The target is a siderophore-interacting protein from Tsukamurella.

Target sequence: RMLIDVAEHGHGPAIDWFRAARPGWRLLAAGPRSWYEPAADAARHVLAGDLAALPALARILEETPADVDVTVIAEVLDRSEIAYLPERPGTEVIALVGTGNGAAPSRLPEVLRTVDLPTDGYLWLAGEAADTRAAKKHVRALGWARDRADIVGYWRHDAEAWTKRFEAAG

Starting binder: RFGRLEVEFDRERLEFTVLRLSPADPSEPPDGFLYDSPDPGVIKLVASIRDGGKLVQFVSDVEQLKA

Folding the sequences together gives this model.
């Protein structure tokens, strides 16, 4: 049994579906892709994401051993959304409010560069595709081993730009 | 602001069946998030599950099925 949250900002197929949904309705996952493999010897974790990543961040925090030093960077539209993260003593939470998430340029790549991110630590980051590419470039420039970072694009900003690229290729 | 789906997940069929709908409760963190993709008409699900002793994160496109 699982709990799935739906942001009630704006409109779209997911929000419309949620408002009409009844017990017994079904959703089919079409082609799930999995990843999350923290470096077992990392005593320092940096976890970063936007609203799309917020449930994953919350779950990772619940599973992270208490003796690991954690900093979370959560980019949200409203500060109250940080409450979805479980309380964890000693954990630094950096809330970026009002940027990213399709509303404004993301501050995740900028802020990631300011936190203590040792090469023997672990980084988990999820969010918009361009921001994740920027994060990958950053950790490569620092000389990180590939198995110390899980960086994944959960969504893309500007479906029109994607459509134009696809048409040009075809 | 978030709404909440309590669902049953069938791993063999990759289907989520809605059991209950409610407002989200921040004191009980969700396992996943259902959202609209920037791609028109595409619904996405990001979620985590425990598989054995390992936390598995996944992202997927989602298709609506009727009961």
């Amino acid at each position: 049994r699982m709990l799935i949250d739906v942001a009630e900002h704006g409109h779209g197929p997911a929000i419309d579906w949620f408002r009409a949904a009844r017990p017994g309705w079904r959703l089919l996952a079409a082609g799930p892709r999995s990843w999350y493999e923290p470096a077992a010897d990392a005593a320092r974790h940096v976890l970063a994401g936007d609203l799309a990543a917020l449930p994953a961040l919350a779950r990772i925090l619940e599973e992270t051993p208490a003796d690991v030093d954690v900093t979370v960077i959560a980019e949200v539209l409203d500060r109250s959304e940080i409450a979805y993260l479980p309380e964890r003593p000693g954990t630094e939470v950096i809330a970026l409010v009002g940027t990213g998430n399709g509303a404004a340029p993301s501050r995740l790549p900028e802020v990631l560069r300011t936190v203590d991110l040792p090469t023997d630590g672990y980084l988990w980051l999820a969010g918009e595709a361009a921001d994740t590419r920027a994060a990958k470039k950053h950790v490569r420039a620092l000389g990180w081993a590939r198995d110390r970072a899980d960086i994944v694009g959960y969504w893309r900003h500007d479906a029109e730009a994607w459509t134009k690229r696809f048409e040009a290729a075809g | 602001r978030f709404g909440r789906l309590e669902v049953e997940f069938d791993r063999e069929r990759l289907e989520f069946t809605v059991l209950r709908l409610s407002p989200a409760d921040p004191s009980e963190p969700p396992d996943g998030f259902l959202y609209d993709s920037p791609d028109p008409g595409v619904i996405k699900l990001v979620a985590s599950i425990r598989d054995g002793g390992k936390l598995v994160q996944f992202v997927s496109d989602v298709e609506q099925l009727k009961a």

All structures and binding changes here are computed predictions, and none was measured in the lab.

The binder is altered by p.Arg4Met and p.Asp36Glu, and its predicted grip is loosened. Methionine stays against target Leu3 but cannot keep arginine's salt bridge to target Asp5. The longer Glu36 still touches target Pro13 but drops the hydrogen bond to the target's Ala14 backbone. Either loss could matter, and the starting design remains the incumbent.

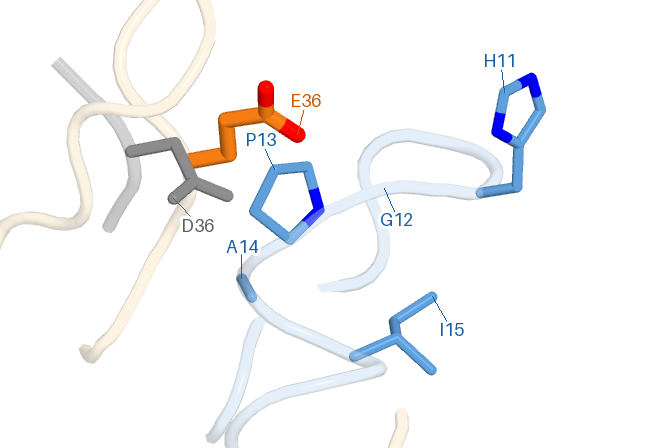
The p.Asp36Glu swap near target Gly12, Pro13 and Ala14, with the old side chain gray, the new one orange and target residues blue. Throughout, dashed lines are the polar contacts of just the one model drawn; the discussion ignores those that don't recur across predictions.

With p.Glu6Asp, p.Ala47Val and p.Arg50Ala, the binder is predicted to bind about as tightly. The shorter acid at position 6 preserves the salt bridge to target Arg1. Val47 settles against target Met2, while Ala50 gives up a salt bridge to target Glu63. These effects may be small or may cancel, and the incumbent stands.

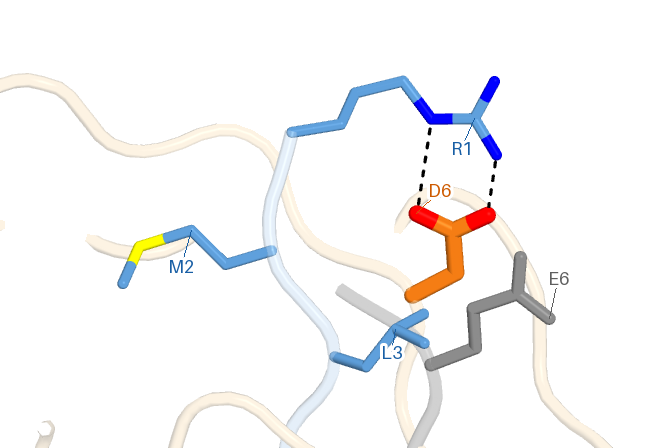
The p.Glu6Asp swap beside target Arg1, Met2 and Leu3.

When p.Pro29Lys and p.Asp36Gly are introduced, the modelled complex is tighter. Loop residue Pro29 only grazed the target, whereas lysine rests against target Glu62. Gly36 surrenders aspartate's packing and hydrogen bond around target Ala14. Removing a side chain may let this strand settle more comfortably, though neither swap is tested alone. Both enter the new incumbent.

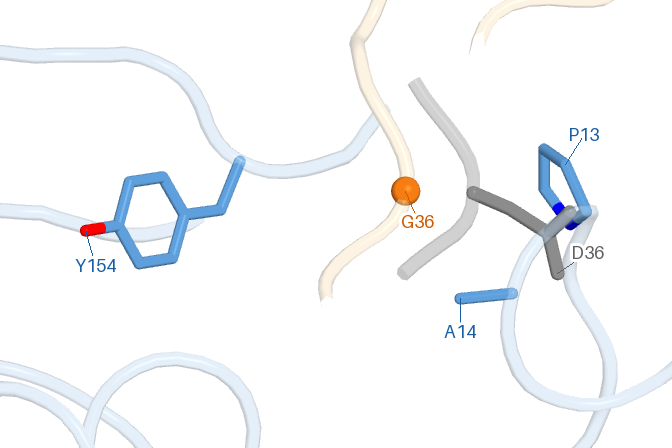
The p.Asp36Gly swap near target Pro13, Ala14 and Tyr154, with the old binder laid onto the new pose.

For the variant with p.Leu14Ile, p.Asp31Glu and p.Val46Ile, the predicted verdict is an impaired binder. Positions 14 and 31 keep their backbone hydrogen bonds to target Ala29 and Leu3, respectively. Position 46 shifts from target Trp35 to Tyr154, and binder Phe33 loses touch with target Trp35 and Ala56. Even conservative swaps may disturb nearby packing, and these are discarded.

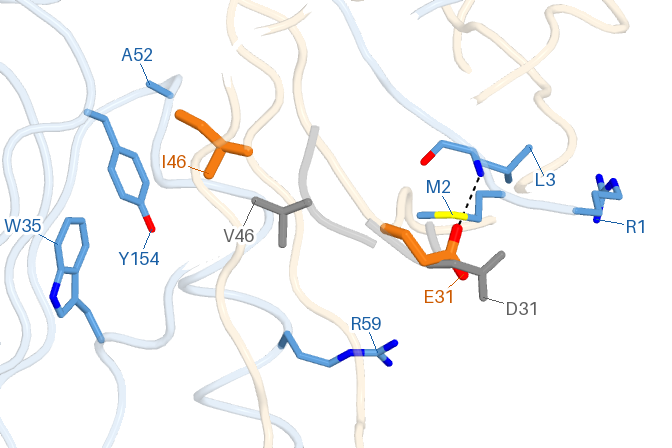
The p.Asp31Glu and p.Val46Ile swaps among target Met2, Leu3, Trp35 and Tyr154.

Combining p.Asp39Glu and p.Gln64Pro yields a binder expected to grip less firmly than the incumbent. Neither acid at loop position 39 makes a lasting contact, and position 64 moves from target Leu28 to Trp17. Proline lacks a backbone NH and suits strands poorly, making it the likelier culprit. The pair is dropped.

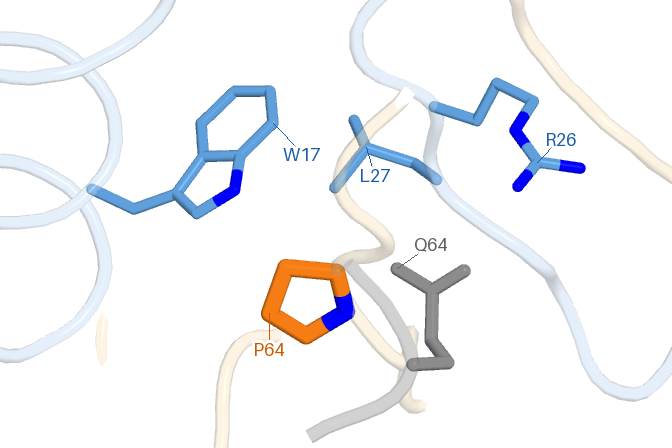
The p.Gln64Pro swap near target Trp17, Arg26 and Leu27, with the old binder laid onto the new pose.

The binder takes p.Leu5Phe, p.Gly36Glu and p.Ser48Trp, and its computed grip is greatly loosened. Phe5 retains target Trp17 and Phe18 but loses leucine's packing against target Ile4. Glu36 reaches target Gly12, Pro13 and Trp155, and Trp48 adds target Ala56 to serine's contact with target Arg59. All three side chains grow, so the new contacts may come with crowding. None is kept.

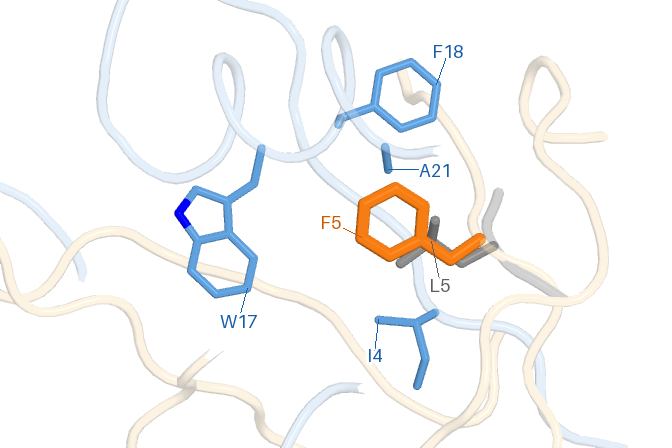
The p.Leu5Phe swap among target Ile4, Trp17, Phe18 and Ala21.

With p.Asp39Glu, p.Val46Ala and p.Glu63Thr, the binder appears in the model to bind more tightly. This time Glu39 engages target Arg156 through a salt bridge and backbone pairing. Ala46 trades target Trp35 for Tyr154. Thr63, a good strand former, pairs its backbone with target Leu28, where glutamate had no stable partner. The credit cannot be divided, and all three join the incumbent.

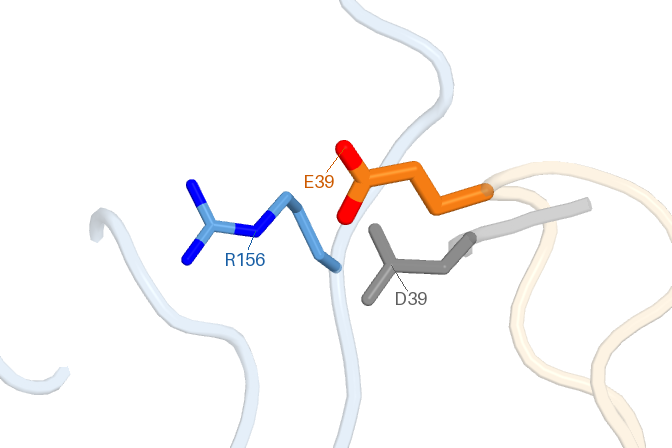
The p.Asp39Glu swap beside target Arg156, with the old binder laid onto the new pose.

When p.Glu6Arg and p.Leu19Tyr are introduced, the predicted complex is much weaker. Arg6 loses the salt bridge to target Arg1 and puts a positive charge near it. Tyr19 leans on that same arginine, whereas leucine only brushed target Pro23. Charge reversal is a plausible cause, and the incumbent is unchanged.

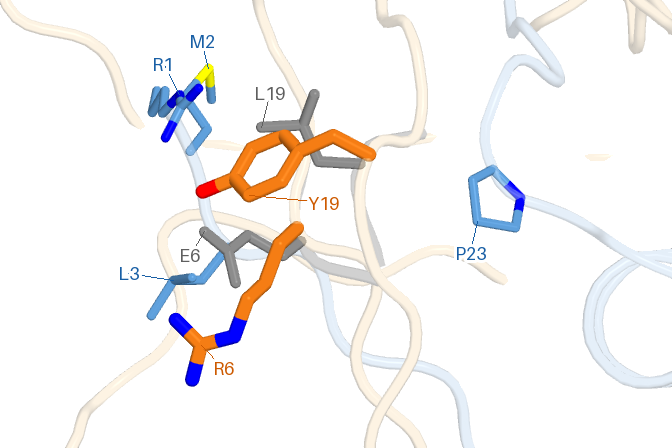
The p.Glu6Arg and p.Leu19Tyr swaps with target Arg1, Leu3 and Pro23.

The variant carrying p.Leu14Gln, p.Glu39Trp and p.Phe58Tyr is predicted to be an impaired binder. Polar Gln14 loses leucine's packing on target Pro32, and Trp39 forfeits both the salt bridge and the backbone pairing with target Arg156. Tyr58 adds target Gly31 to its neighbours, apparently too little to compensate. The swaps are set aside.

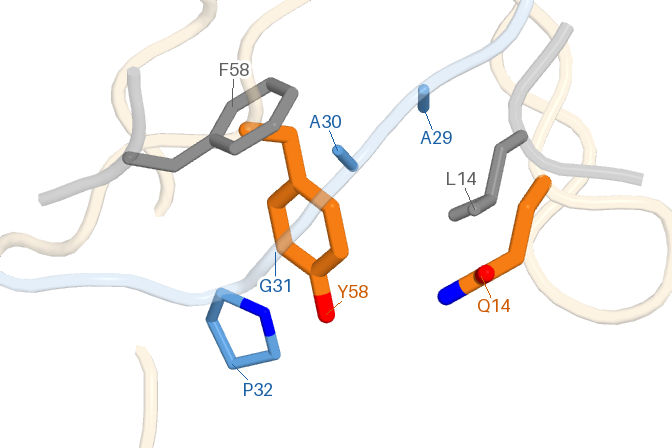
The p.Phe58Tyr and p.Leu14Gln swaps along target Ala29 to Pro32, with the old binder laid onto the new pose.

On its own, p.Ala67Val yields a binder predicted to grip far less firmly than the incumbent. The terminal alanine sat against target Gly24, which valine scarcely reaches. Elsewhere, binder Tyr35 and Ser37 lose packing on target Tyr154 and Trp155. A branched side chain may fit badly here, though the local contacts do not explain so large a drop. Alanine stays.

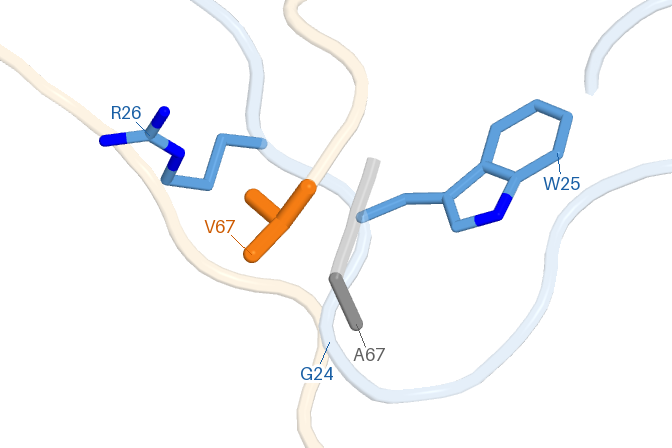
The p.Ala67Val swap beside target Gly24, Trp25 and Arg26.

The binder is altered by p.Lys29Tyr and p.Phe58Val, which loosens its modelled grip. Tyr29 keeps the contacts lysine now makes with target Arg59 and Tyr84, adding target Leu85 and Pro86. The smaller Val58 loses the ring's packing on target Ala29 and Pro32, and binder Ser37 and Glu39 lose hydrogen bonds to target Arg156. These losses may outweigh the gain, and the incumbent holds.

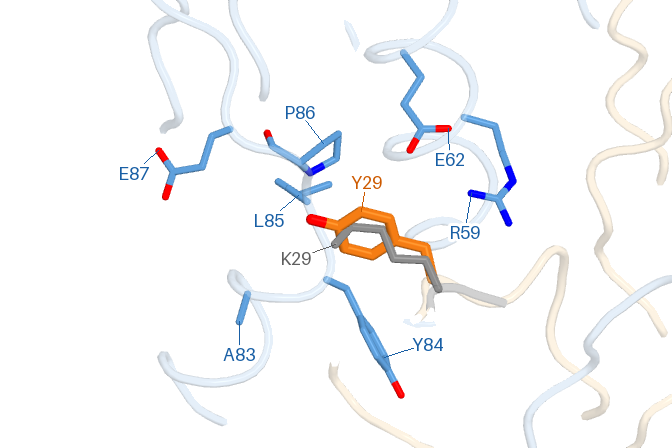
The p.Lys29Tyr swap near target Arg59, Tyr84, Leu85 and Pro86.

With p.Phe9Met and p.Ser37Lys, the binder is predicted to bind far less tightly. Position 9 touches target Met2 either way. Ser37 lay against target Trp155 and hydrogen-bonded to the target's Arg156 backbone, but lysine does neither, and binder Glu39 also loses its backbone pairing there. A long, positive side chain probably suits this spot poorly. Neither swap is retained.

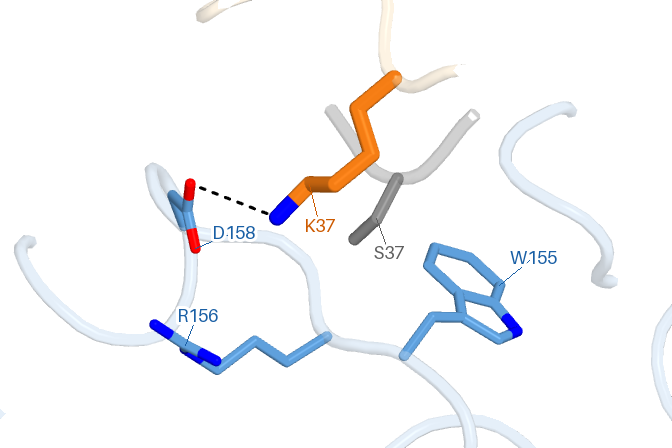
The p.Ser37Lys swap near target Trp155, Arg156 and Asp158.

When p.Gly41Asp is introduced alone, the computed complex is tighter. Both residues merely graze target Pro13, so direct contact does not explain the gain. Aspartate may steady the binder's loop. Farther off, binder Phe2 gains target Glu81, Phe33 gains target Ala7, and Phe58 moves from target Pro32 to Ser34. This variant becomes the incumbent.

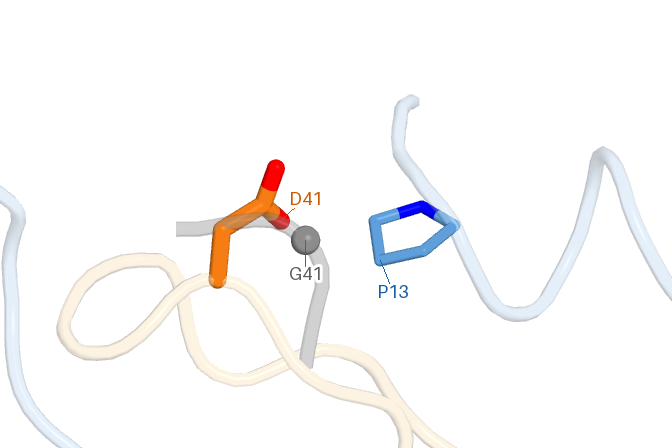
The p.Gly41Asp swap beside target Pro13.

For p.Glu6Lys with p.Glu28Tyr, the prediction is an impaired binder. Both glutamates formed salt bridges with target Arg1, and neither replacement can. Lys6 still lies against target Arg1 and Leu3, while Tyr28 hardly meets target Leu3. This again suggests that the arginine wants acidic partners, and both glutamates stay.

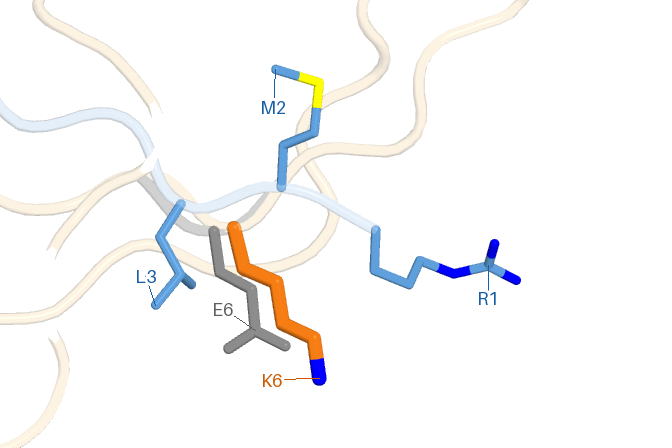
The p.Glu6Lys swap beside target Arg1, Met2 and Leu3.

Together, p.Phe9Met, p.Leu14Met and p.Gly36Phe yield a binder expected to grip far less firmly than the incumbent. Met9 keeps target Met2, and Met14 packs against target Ala29 instead of Pro32. Phe36 presses on target Ala14 and Ile15, while neighbouring binder Tyr35 loses its packing on target Tyr154. Bulk at position 36 is again suspect, although p.Phe9Met has also accompanied a large drop before. All three are rejected.

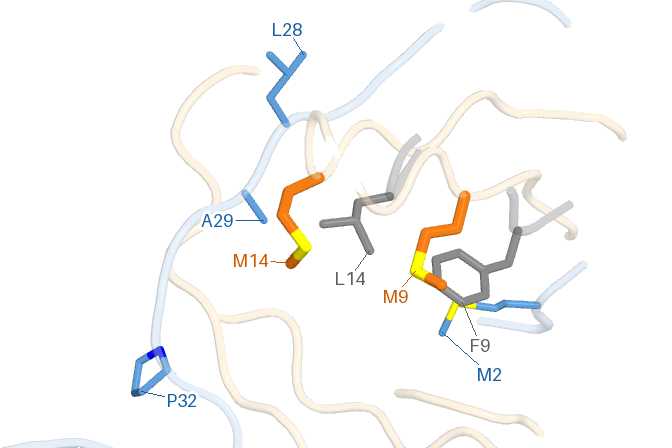
The p.Leu14Met and p.Phe9Met swaps with target Met2, Ala29 and Pro32.

The binder receives p.Leu14Met and p.Leu34Phe, and its predicted grip is loosened. Met14 touches target Ala29 as well as Pro32. Phe34 keeps leucine's contacts with target Val6, Ala14 and Trp17 and adds target Ile4 and Leu27. Yet binder Pro30, Phe33 and Val62 each lose some packing, so the ring may be displacing its surroundings. The incumbent remains.

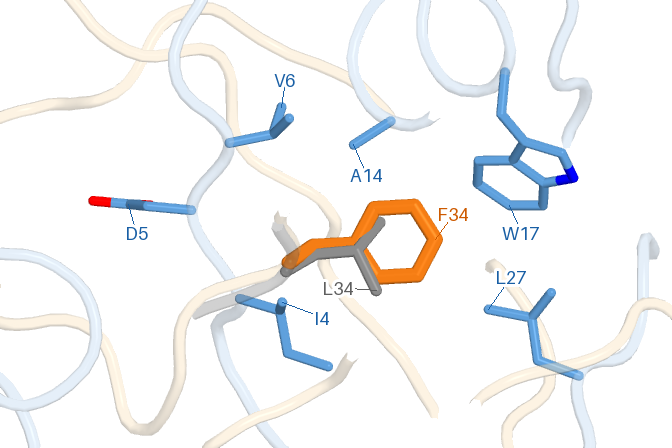
The p.Leu34Phe swap among target Ile4, Val6, Ala14, Trp17 and Leu27.

The best design overall carries p.Pro29Lys, p.Asp36Gly, p.Asp39Glu, p.Gly41Asp, p.Val46Ala and p.Glu63Thr. It is predicted to bind far better than the starting design, with a confidently modelled interface.

Final binder: RFGRLEVEFDRERLEFTVLRLSPADPSEKPDGFLYGSPEPDVIKLAASIRDGGKLVQFVSDVTQLKA

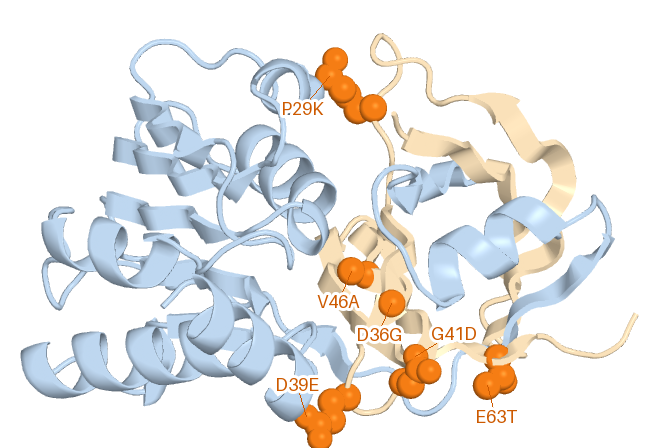
The whole final complex, with the target pale blue, the binder pale orange and side chains that differ from the start as orange spheres.

The predictions favor a binder that pairs its backbone with the target's strands, chiefly at target Met2 to Val6 and Gly24 to Trp35. Hydrophobic side chains fill in around that pairing: binder Leu5 and Leu34 near target Trp17, Phe9 on target Met2, Leu14 on target Pro32, and Phe33 and Tyr35 around target Ala52. Acids are favored at binder positions 6 and 28, facing target Arg1, along with Arg4 facing target Asp5. Ser37 and Glu39 suit the target loop around Arg156, although the Glu39 salt bridge is absent from the final model.

The clearest preferences, each tested alone, are for aspartate over glycine at binder position 41 and alanine over valine at 67. Variants with several swaps more tentatively favor glycine at 36 and threonine at 63. They argue against positive charge at 6 or 37, proline at 64, and larger side chains at 5, 34 and 36, even where the extra bulk touches more of the target.